Client: The target is a BON domain-containing protein from an unclassified Mesorhizobium, possibly just one domain of it: MIFSEKPHESVTALEIPQQFESYVAAALMRVQVLFPALKFQQCDNGVTIHGVAIAEEGNLRKALLHAVYREKIYAETLSMRRDLVSTVTAR

The starting binder is a nanobody: QVQLVESGGGLVRTGGSLRLSCAASGSIGDIVSHKWYRQAPGLQREWIATIMDDDEVDYASSVEGRFTGSRENEETVYLYLNNLEPEDTAVYYCEVTLLATLKSYWGQGTQVTVSS

Predicted structure:
Amino acid sequence: MIFSEKPHESVTALEIPQQFESYVAAALMRVQVLFPALKFQQCDNGVTIHGVAIAEEGNLRKALLHAVYREKIYAETLSMRRDLVSTVTAR
Amino acid sequence: QVQLVESGGGLVRTGGSLRLSCAASGSIGDIVSHKWYRQAPGLQREWIATIMDDDEVDYASSVEGRFTGSRENEETVYLYLNNLEPEDTAVYYCEVTLLATLKSYWGQGTQVTVSS
């Protein structure tokens, strides 16, 4: 058997502030599209990520936090957006 | 460490226009959003617009079509108020949220008064 060295894969744990925990699942659906090769798993205080290179951790962290934040602000403004949709379609 | 300065408020007649600005300074990391809110005396704070760090802007239905938000640069955003009505009279606030911490900071507000 020829010895082959597997690429180094790291498991990264990213903390998500508790107030955003309910938005993580939706955020991960969006982030998974951006990083199709990574595997995400929600945990007690954040997200664990498999397959990320150390050099990419900063960009990944920013993308995840951005997605979590966007889910929260969308949810907080949903009723006001419903009125927007009605206005756009009204004559 | 984050300092916000809203400006551009004033007294205008019905149908008039104003440009509000929100300038952030201090020890700032990446800003994920600028939000505009307003509060008239005796009323709850009302969300007006969110300007994301990719220049996407979302509006409350109460102002869509009349107000326009734009990002001038990483530190400064504008809110253009057009076709103003007396019910637009309020103190307008800018809220900045930092990406790294998801913590938000508020300015002191700028008064907009619309006379008939």
């Amino acid at each position: 058997m020829i010895f082959s060295e597997k690429p180094h894969e790291s498991v990264t744990a990213l903390e998500i502030p508790q107030q955003f925990e309910s938005y993580v699942a939706a955020a991960l659906m969006r982030v998974q599209v951006l990083f199709p090769a990574l595997k995400f798993q929600q945990c007690d205080n954040g997200v664990t990520i498999h397959g990320v290179a150390i050099a990419e951790e900063g960009n990944l962290r920013k993308a995840l936090l951005h997605a979590v934040y966007r889910e929260k602000i969308y949810a907080e403004t949903l009723s006001m957006r419903r009125d927007l949709v009605s206005t756009v379609t009204a004559r | 460490q984050v300092q916000l300065v809203e400006s551009g408020g004033g007294l205008v007649r019905t149908g008039g226009s104003l440009r509000l600005s929100c300038a952030a300074s201090g020890s700032i990391g990446d800003i994920v959003s600028h939000k505009w809110y307003r509060q008239a005396p005796g009323l709850q704070r009302e969300w007006i617009a969110t300007i994301m760090d990719d220049d996407e802007v979302d509006y409350a239905s109460s102002v869509e079509g009349r107000f326009t938000g734009s990002r001038e640069n990483e530190e400064t955003v504008y809110l253009y108020l057009n076709n103003l009505e007396p019910e637009d009279t309020a103190v307008y606030y800018c809220e900045v949220t930092l990406l790294a911490t998801l913590k938000s900071y508020w300015g002191q507000g700028t008064q907009v008064t619309v006379s008939s």

Where do they meet?

Consultant: On a mostly helical surface, where the target presents Phe20, Leu65, Tyr69 and Ile73 alongside charged Lys62, Arg70 and Glu76. All three nanobody CDR loops and some framework make contact. Numbering runs sequentially along each chain rather than following an antibody scheme. Every structure and effect on binding here is computed, not measured. Each variant is compared with the template, the best design so far, and substitutions are always in the binder.

Client: What about asparagine in place of Val32, threonine in place of Glu56 and tyrosine in place of Thr97? Val32 rests against target His66 and Tyr69, Glu56 forms a salt bridge with target Arg70, and Thr97 hydrogen-bonds to Tyr69.

Consultant: That ranks far lower, with no reliable binding arrangement. Several contacts are disturbed together, so no single substitution can be blamed.

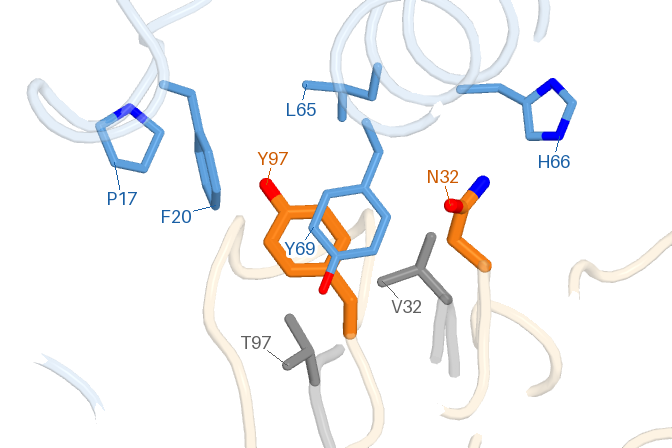
Tyr97 and Asn32 near target Leu65, His66 and Tyr69, with old side chains gray, new ones orange and target residues blue. Dashes in these pictures mark polar contacts in a single prediction; the text counts only contacts that most of the models share.

Client: And methionine in place of Val32, threonine in place of Glu56 and asparagine in place of Asp58, which only grazes target Arg81?

Consultant: It is predicted to be strongly deleterious, and its placement is uncertain. Removing acidic groups near target arginines may contribute.

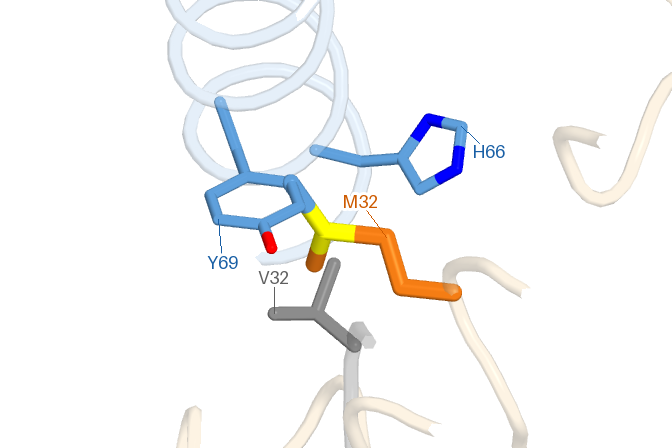
Methionine in place of Val32, beside target His66 and Tyr69.

Client: Suppose we put only phenylalanine in place of Asp58, at that marginal contact with Arg81.

Consultant: This is predicted to be beneficial and becomes the template. The ring lies against target Ile73 and Arg81. It probably covers nonpolar surface that a short aspartate cannot, and arginine's flat end suits an aromatic neighbor.

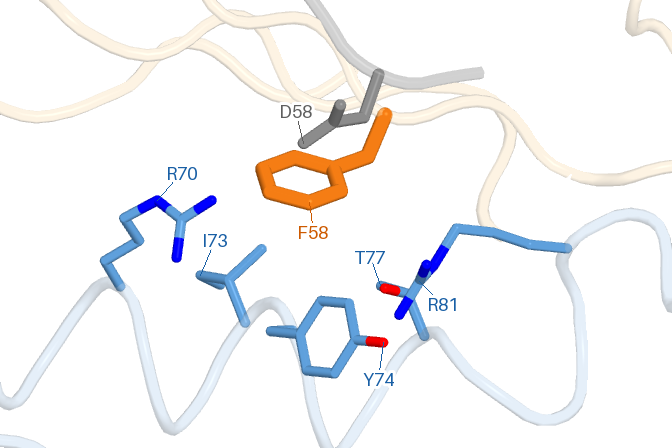
Phenylalanine in place of Asp58, near target Ile73, Thr77 and Arg81.

Client: How about isoleucine in place of Ser33, valine in place of Met52 and aspartate in place of Tyr59? Ser33 hydrogen-bonds to target Tyr69, Met52 lies against Tyr69 and Arg70, and Tyr59 brushes Arg81.

Consultant: The variant ranks much lower and has no dependable docking. Isoleucine cannot make serine's hydrogen bond, which is one possible cause.

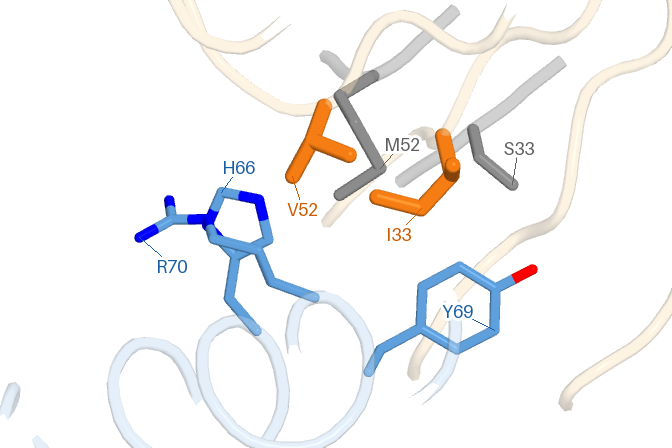
Val52 and Ile33 near target His66, Tyr69 and Arg70.

Client: What of leucine in place of Thr97 alone? The threonine both touches and hydrogen-bonds to target Tyr69.

Consultant: It is predicted to be strongly deleterious, leaving no trustworthy complex. In this template, the hydroxyl may be needed, or the larger side chain may not fit.

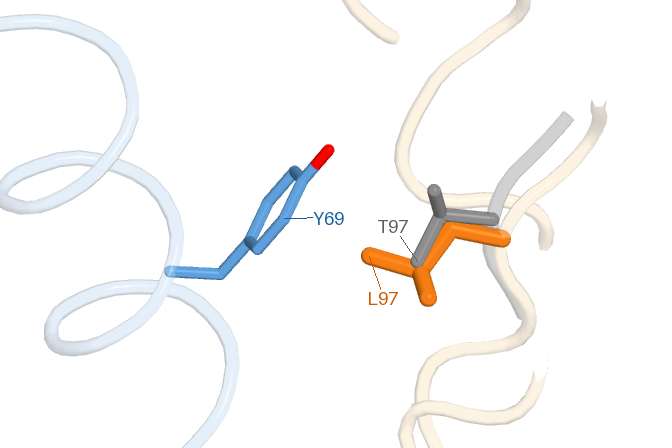
Leucine in place of Thr97, beside target Tyr69.

Client: Consider threonine in place of Ser33, phenylalanine in place of Met52 and arginine in place of Asp53. The first two contact target Tyr69, and Asp53 hydrogen-bonds to His66.

Consultant: The set is predicted to be neutral, so the template stays. Yet the nanobody docks differently: Phe52 meets target Met29, Arg30 and Val33, while Arg53 pairs with Glu71 and touches Tyr74. A similar rank therefore says little about tolerance at the original site.

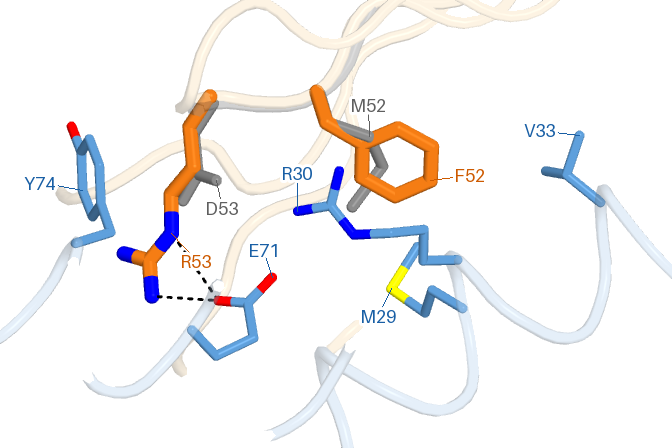
Phe52 and Arg53 near target Met29, Arg30, Val33, Glu71 and Tyr74, with the old binder laid onto the new pose.

Client: What happens with asparagine in place of Lys35, tyrosine in place of Phe58 and tyrosine in place of Leu99? Lys35 skims target Tyr69 and Ile73, Phe58 covers Ile73 and Arg81, and Leu99 sits against Lys62, Leu65 and His66.

Consultant: That ranks far lower. No convincing arrangement emerges, so the contacts cannot identify the cause.

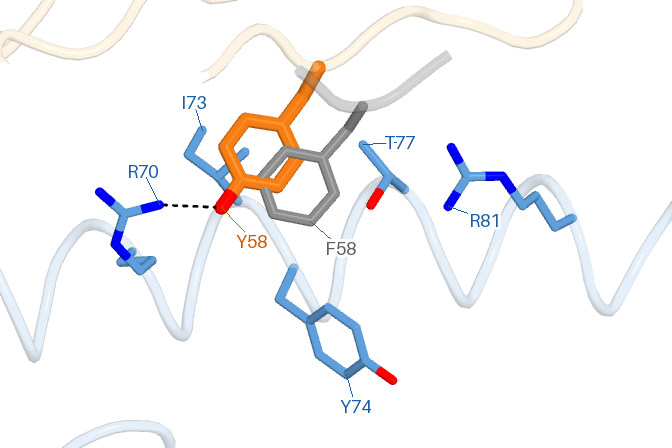
Tyrosine in place of Phe58, near target Ile73, Thr77 and Arg81.

Client: And just leucine in place of Lys35, with its light touch on Tyr69 and Ile73?

Consultant: It is predicted to be deleterious. Leucine finds no consistent partner, and binder Ser61 loses a hydrogen bond to the backbone of target Met80. Lysine's reach or charge may help seat the nanobody.

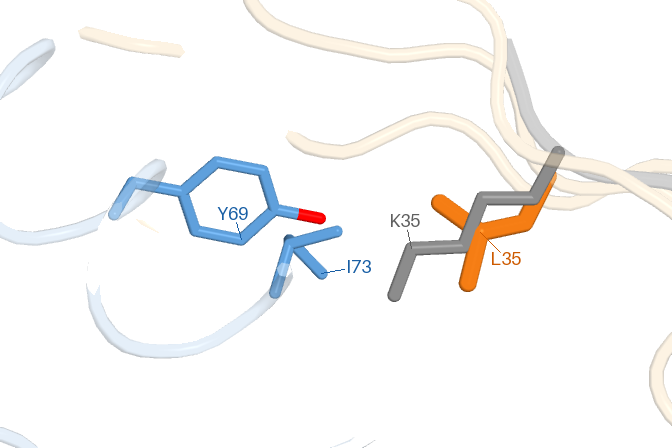
Leucine in place of Lys35, near target Tyr69 and Ile73.

Client: What about tryptophan in place of Glu56, a salt-bridge partner of target Arg70?

Consultant: This ranks much lower. Tryptophan hardly reaches Arg70, although binder Asp54 picks up a bridge to it. Binder Lys35 approaches like-charged target Lys72, and the framework loses contacts with target Met80 and Arg81. The bulky, uncharged ring seems to unsettle the wider interface.

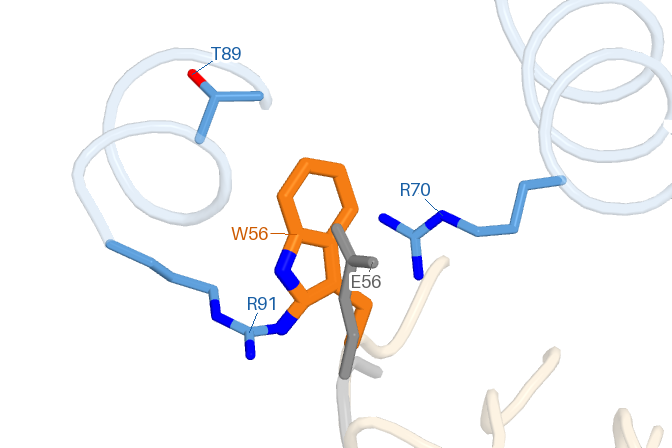
Tryptophan in place of Glu56, near target Arg70, Thr89 and Arg91.

Client: Take aspartate in place of Ser33, phenylalanine in place of Tyr59 and valine in place of Leu102. Ser33 bonds to target Tyr69, Tyr59 brushes Arg81, and Leu102 touches Pro17, Phe20 and Tyr69.

Consultant: The variant ranks lower. Asp33 keeps the hydrogen bond, but Phe59 has no stable contact and Val102 retains only Phe20. Despite new polar contacts elsewhere, binder Trp47 and Phe58 leave target Arg81. Reduced nonpolar coverage is a plausible cause.

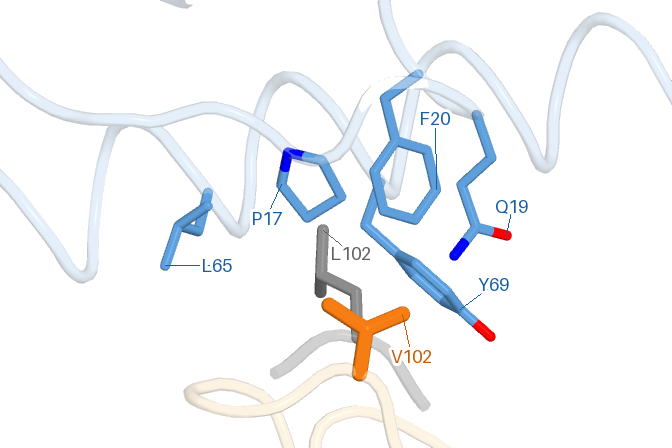
Valine in place of Leu102, near target Pro17, Phe20, Leu65 and Tyr69.

Client: How about arginine in place of Asp30, serine in place of Tyr59 and valine in place of Thr97? Their target partners are Lys62, through a salt bridge, Arg81 and Tyr69, respectively.

Consultant: That is predicted to be strongly deleterious, with no settled docking. Arginine could repel Lys62 and valine lacks threonine's hydroxyl, but their effects cannot be separated.

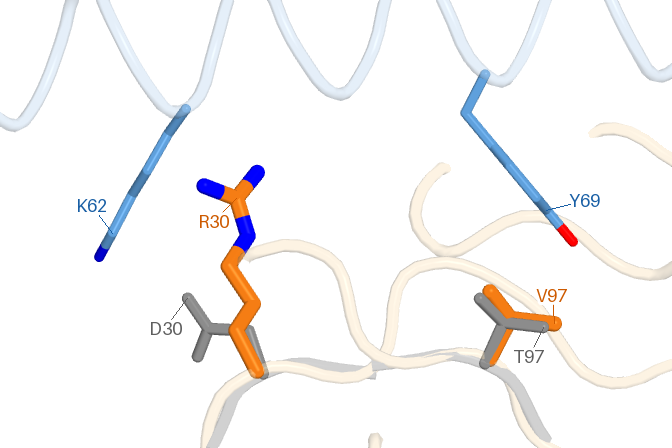
Arg30 and Val97 near target Lys62 and Tyr69, with the variant laid onto the earlier design's pose.

Client: What does tyrosine in place of Leu99 do by itself, where leucine meets target Lys62, Leu65 and His66?

Consultant: It ranks far lower and cannot be placed reliably. The ring may be too large for this spot against the helix. It could alone account for the earlier triple containing it.

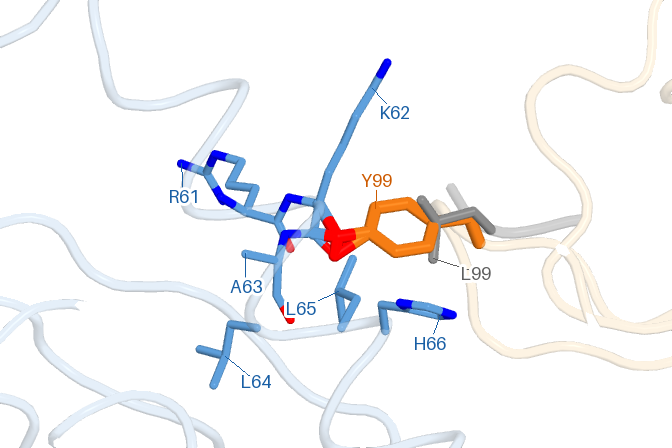
Tyrosine in place of Leu99, near target Lys62, Leu65 and His66.

Client: And valine in place of Ala100, which just reaches target Arg61 and Leu65?

Consultant: It is predicted to be neutral and is not kept. Valine only grazes Leu65, suggesting an edge position where extra carbon buries little.

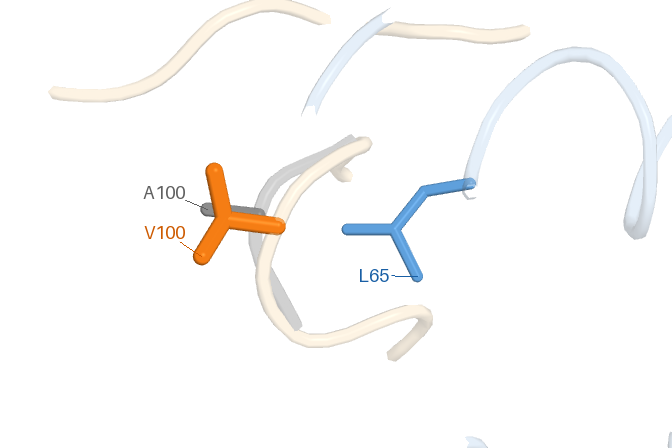
Valine in place of Ala100, near target Leu65.

Client: What about aspartate in place of Ser33, aspartate in place of Met52 and leucine in place of Thr97? All three old residues touch target Tyr69, with Ser33 and Thr97 hydrogen-bonding to it, and Met52 also meets Arg70.

Consultant: This ranks higher and becomes the template, retaining Phe58. The nanobody shifts: Asp33 holds the bond to Tyr69, Leu97 contacts target Phe20 and Tyr69, and Asp52 only skims Tyr69 and Ile73. Binder Asp53 and Asp54 gain salt bridges to Arg70, while Val32 and Trp47 lose some contacts.

Leu97 ranks far lower alone, so context matters. Perhaps the shift gives it room, but the credit belongs to the combination.

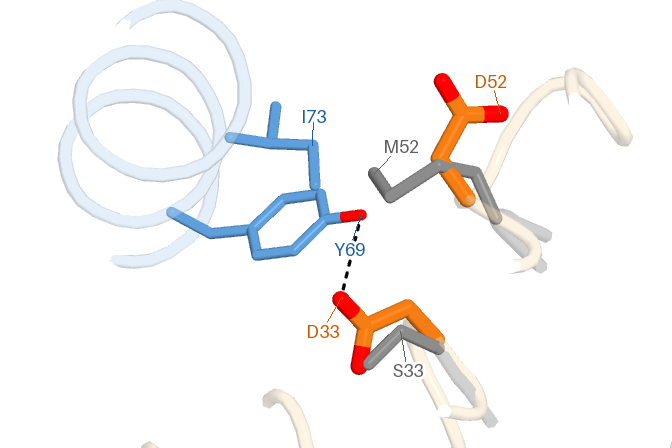
Asp52 and Asp33 near target Tyr69 and Ile73, with the old binder laid onto the new pose.

Client: What of phenylalanine in place of Leu99, which now rests on target Leu65 and His66?

Consultant: It is predicted to be strongly deleterious. The ring touches target Lys62 and His66 but loses Leu65. Being hydrophobic is apparently not enough without the shape to fit.

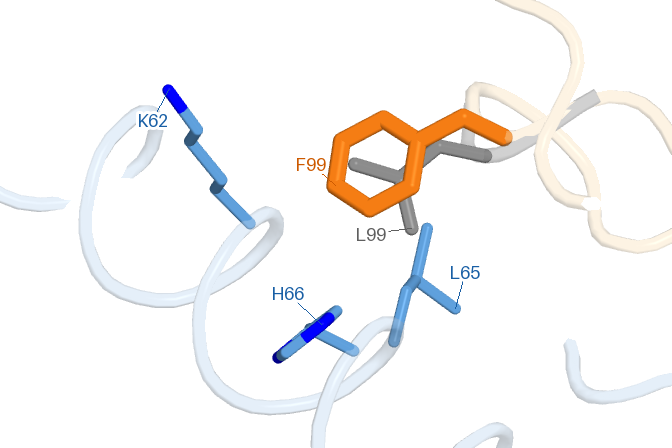
Phenylalanine in place of Leu99, near target Lys62, Leu65 and His66.

Client: Suppose we combine threonine in place of Val32, valine in place of Phe58 and tryptophan in place of Leu99. Val32 touches target Tyr69, Phe58 now covers Thr77 and Arg81, and Leu99 meets Leu65 and His66.

Consultant: That ranks much lower, with no credible complex. Another aromatic at binder position 99 is suspect, though removing the Phe58 ring could also matter.

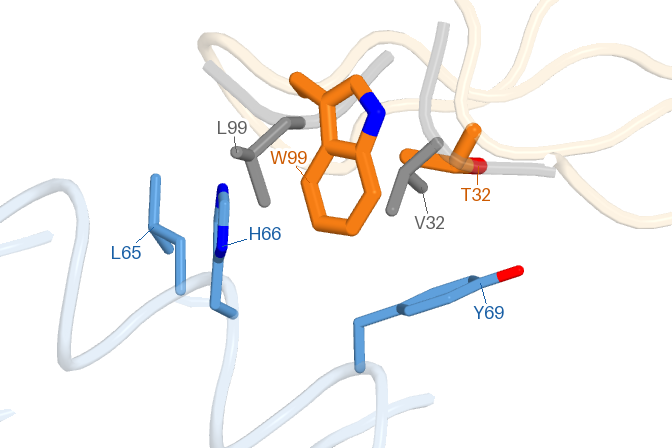
Trp99 and Thr32 near target Leu65, His66 and Tyr69.

Client: And serine in place of Asp33, leucine in place of Asp53 and isoleucine in place of Leu99? Asp33 bonds to target Tyr69, Asp53 bonds to His66 and pairs with Arg70, and Leu99 touches Leu65 and His66.

Consultant: The prediction is strongly deleterious, and the docking is unresolved. Leucine cannot reproduce Asp53's polar contacts, a likely but unisolated cost.

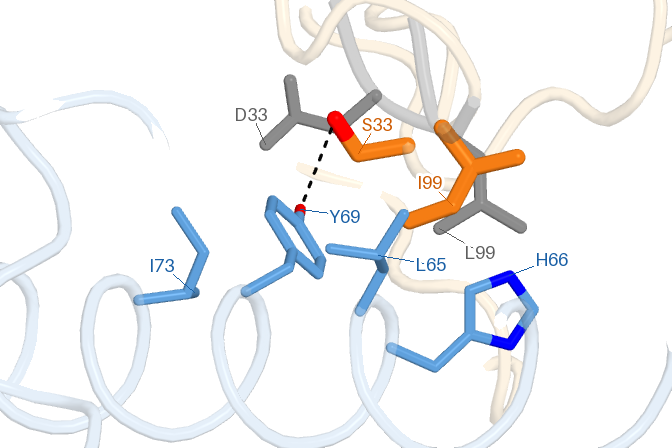
Ile99 and Ser33 near target Leu65, His66, Tyr69 and Ile73.

Client: How about methionine in place of Asp33, glutamine in place of Asp53 and tyrosine in place of Leu102? The aspartates hold those same contacts, and Leu102 nestles among target Pro17, Phe20, Leu65 and Val68.

Consultant: It ranks far lower, without a dependable arrangement. Lost negative charge and crowding of that nonpolar patch are both possible reasons.

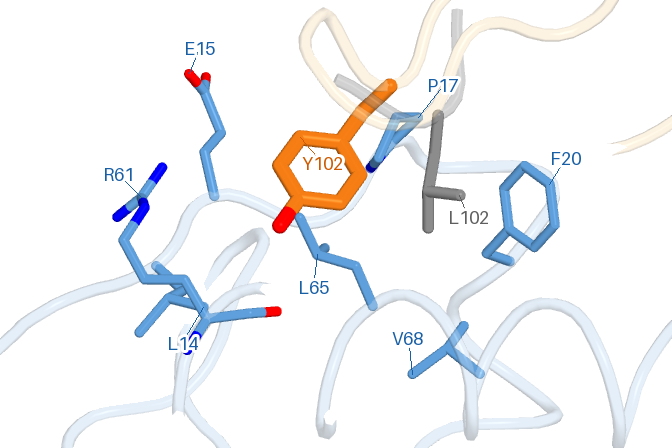
Tyrosine in place of Leu102, near target Pro17, Phe20, Leu65 and Val68, with the variant laid onto the earlier design's pose.

Client: What about aspartate in place of Leu99, against target Leu65 and His66?

Consultant: This is predicted to be strongly deleterious. Aspartate keeps only a faint touch on Leu65, probably because a short, charged group cannot replace leucine's nonpolar surface.

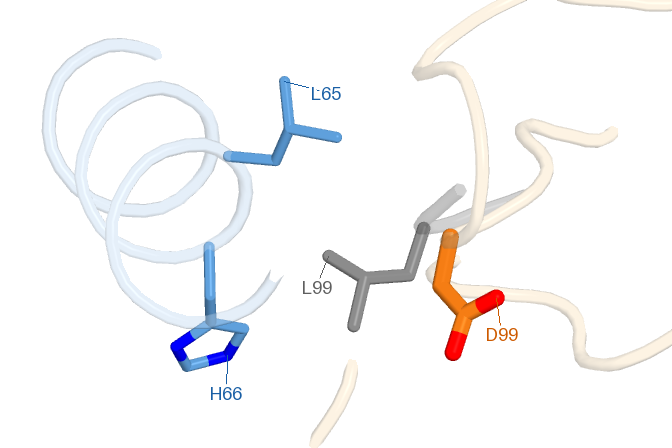
Aspartate in place of Leu99, near target Leu65 and His66.

Client: Which design comes out best overall?

Consultant: The one carrying Asp33, Asp52, Phe58 and Leu97. It ranks far higher than the start, although its predicted interface is only moderately confident. Its sequence is: QVQLVESGGGLVRTGGSLRLSCAASGSIGDIVDHKWYRQAPGLQREWIATIDDDDEVFYASSVEGRFTGSRENEETVYLYLNNLEPEDTAVYYCEVLLLATLKSYWGQGTQVTVSS

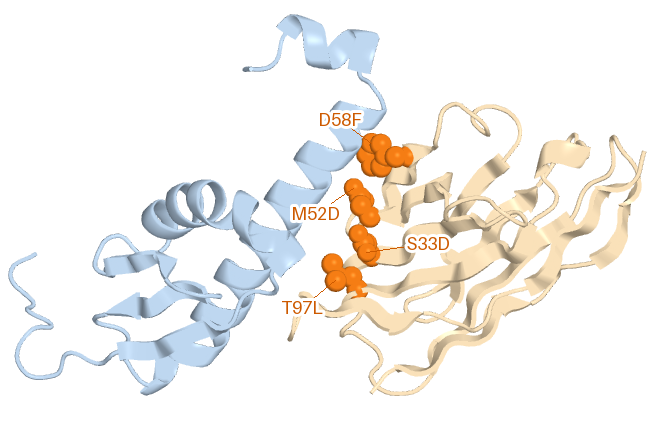
The final complex, with the target pale blue, the binder pale orange and side chains that differ from the start as orange spheres.

Client: So what does this target want from a binder?

Consultant: The predictions favor surrounding target Tyr69, with a hydrogen bond from binder Asp33 and nonpolar contact from Val32 and Leu97. Leu97 is supported only together with Asp33 and Asp52. They favor acidic side chains facing the target's Arg70, here Asp53 and Asp54, with Asp53 also bonding to His66. Binder Lys35 supplies a positive partner for target Glu76.

On one flank, they favor leucines at binder positions 99 and 102, covering target Leu65, His66 and the patch around Phe20, though the evidence for 102 comes only from combinations. On the other, they favor the binder's Phe58 ring against target Thr77 and Arg81, with framework Trp47 on Met80.

They argue against aromatics or aspartate at binder position 99, tryptophan at 56 and leucine at 35, and against assuming that a substitution behaves the same way once its neighbors change.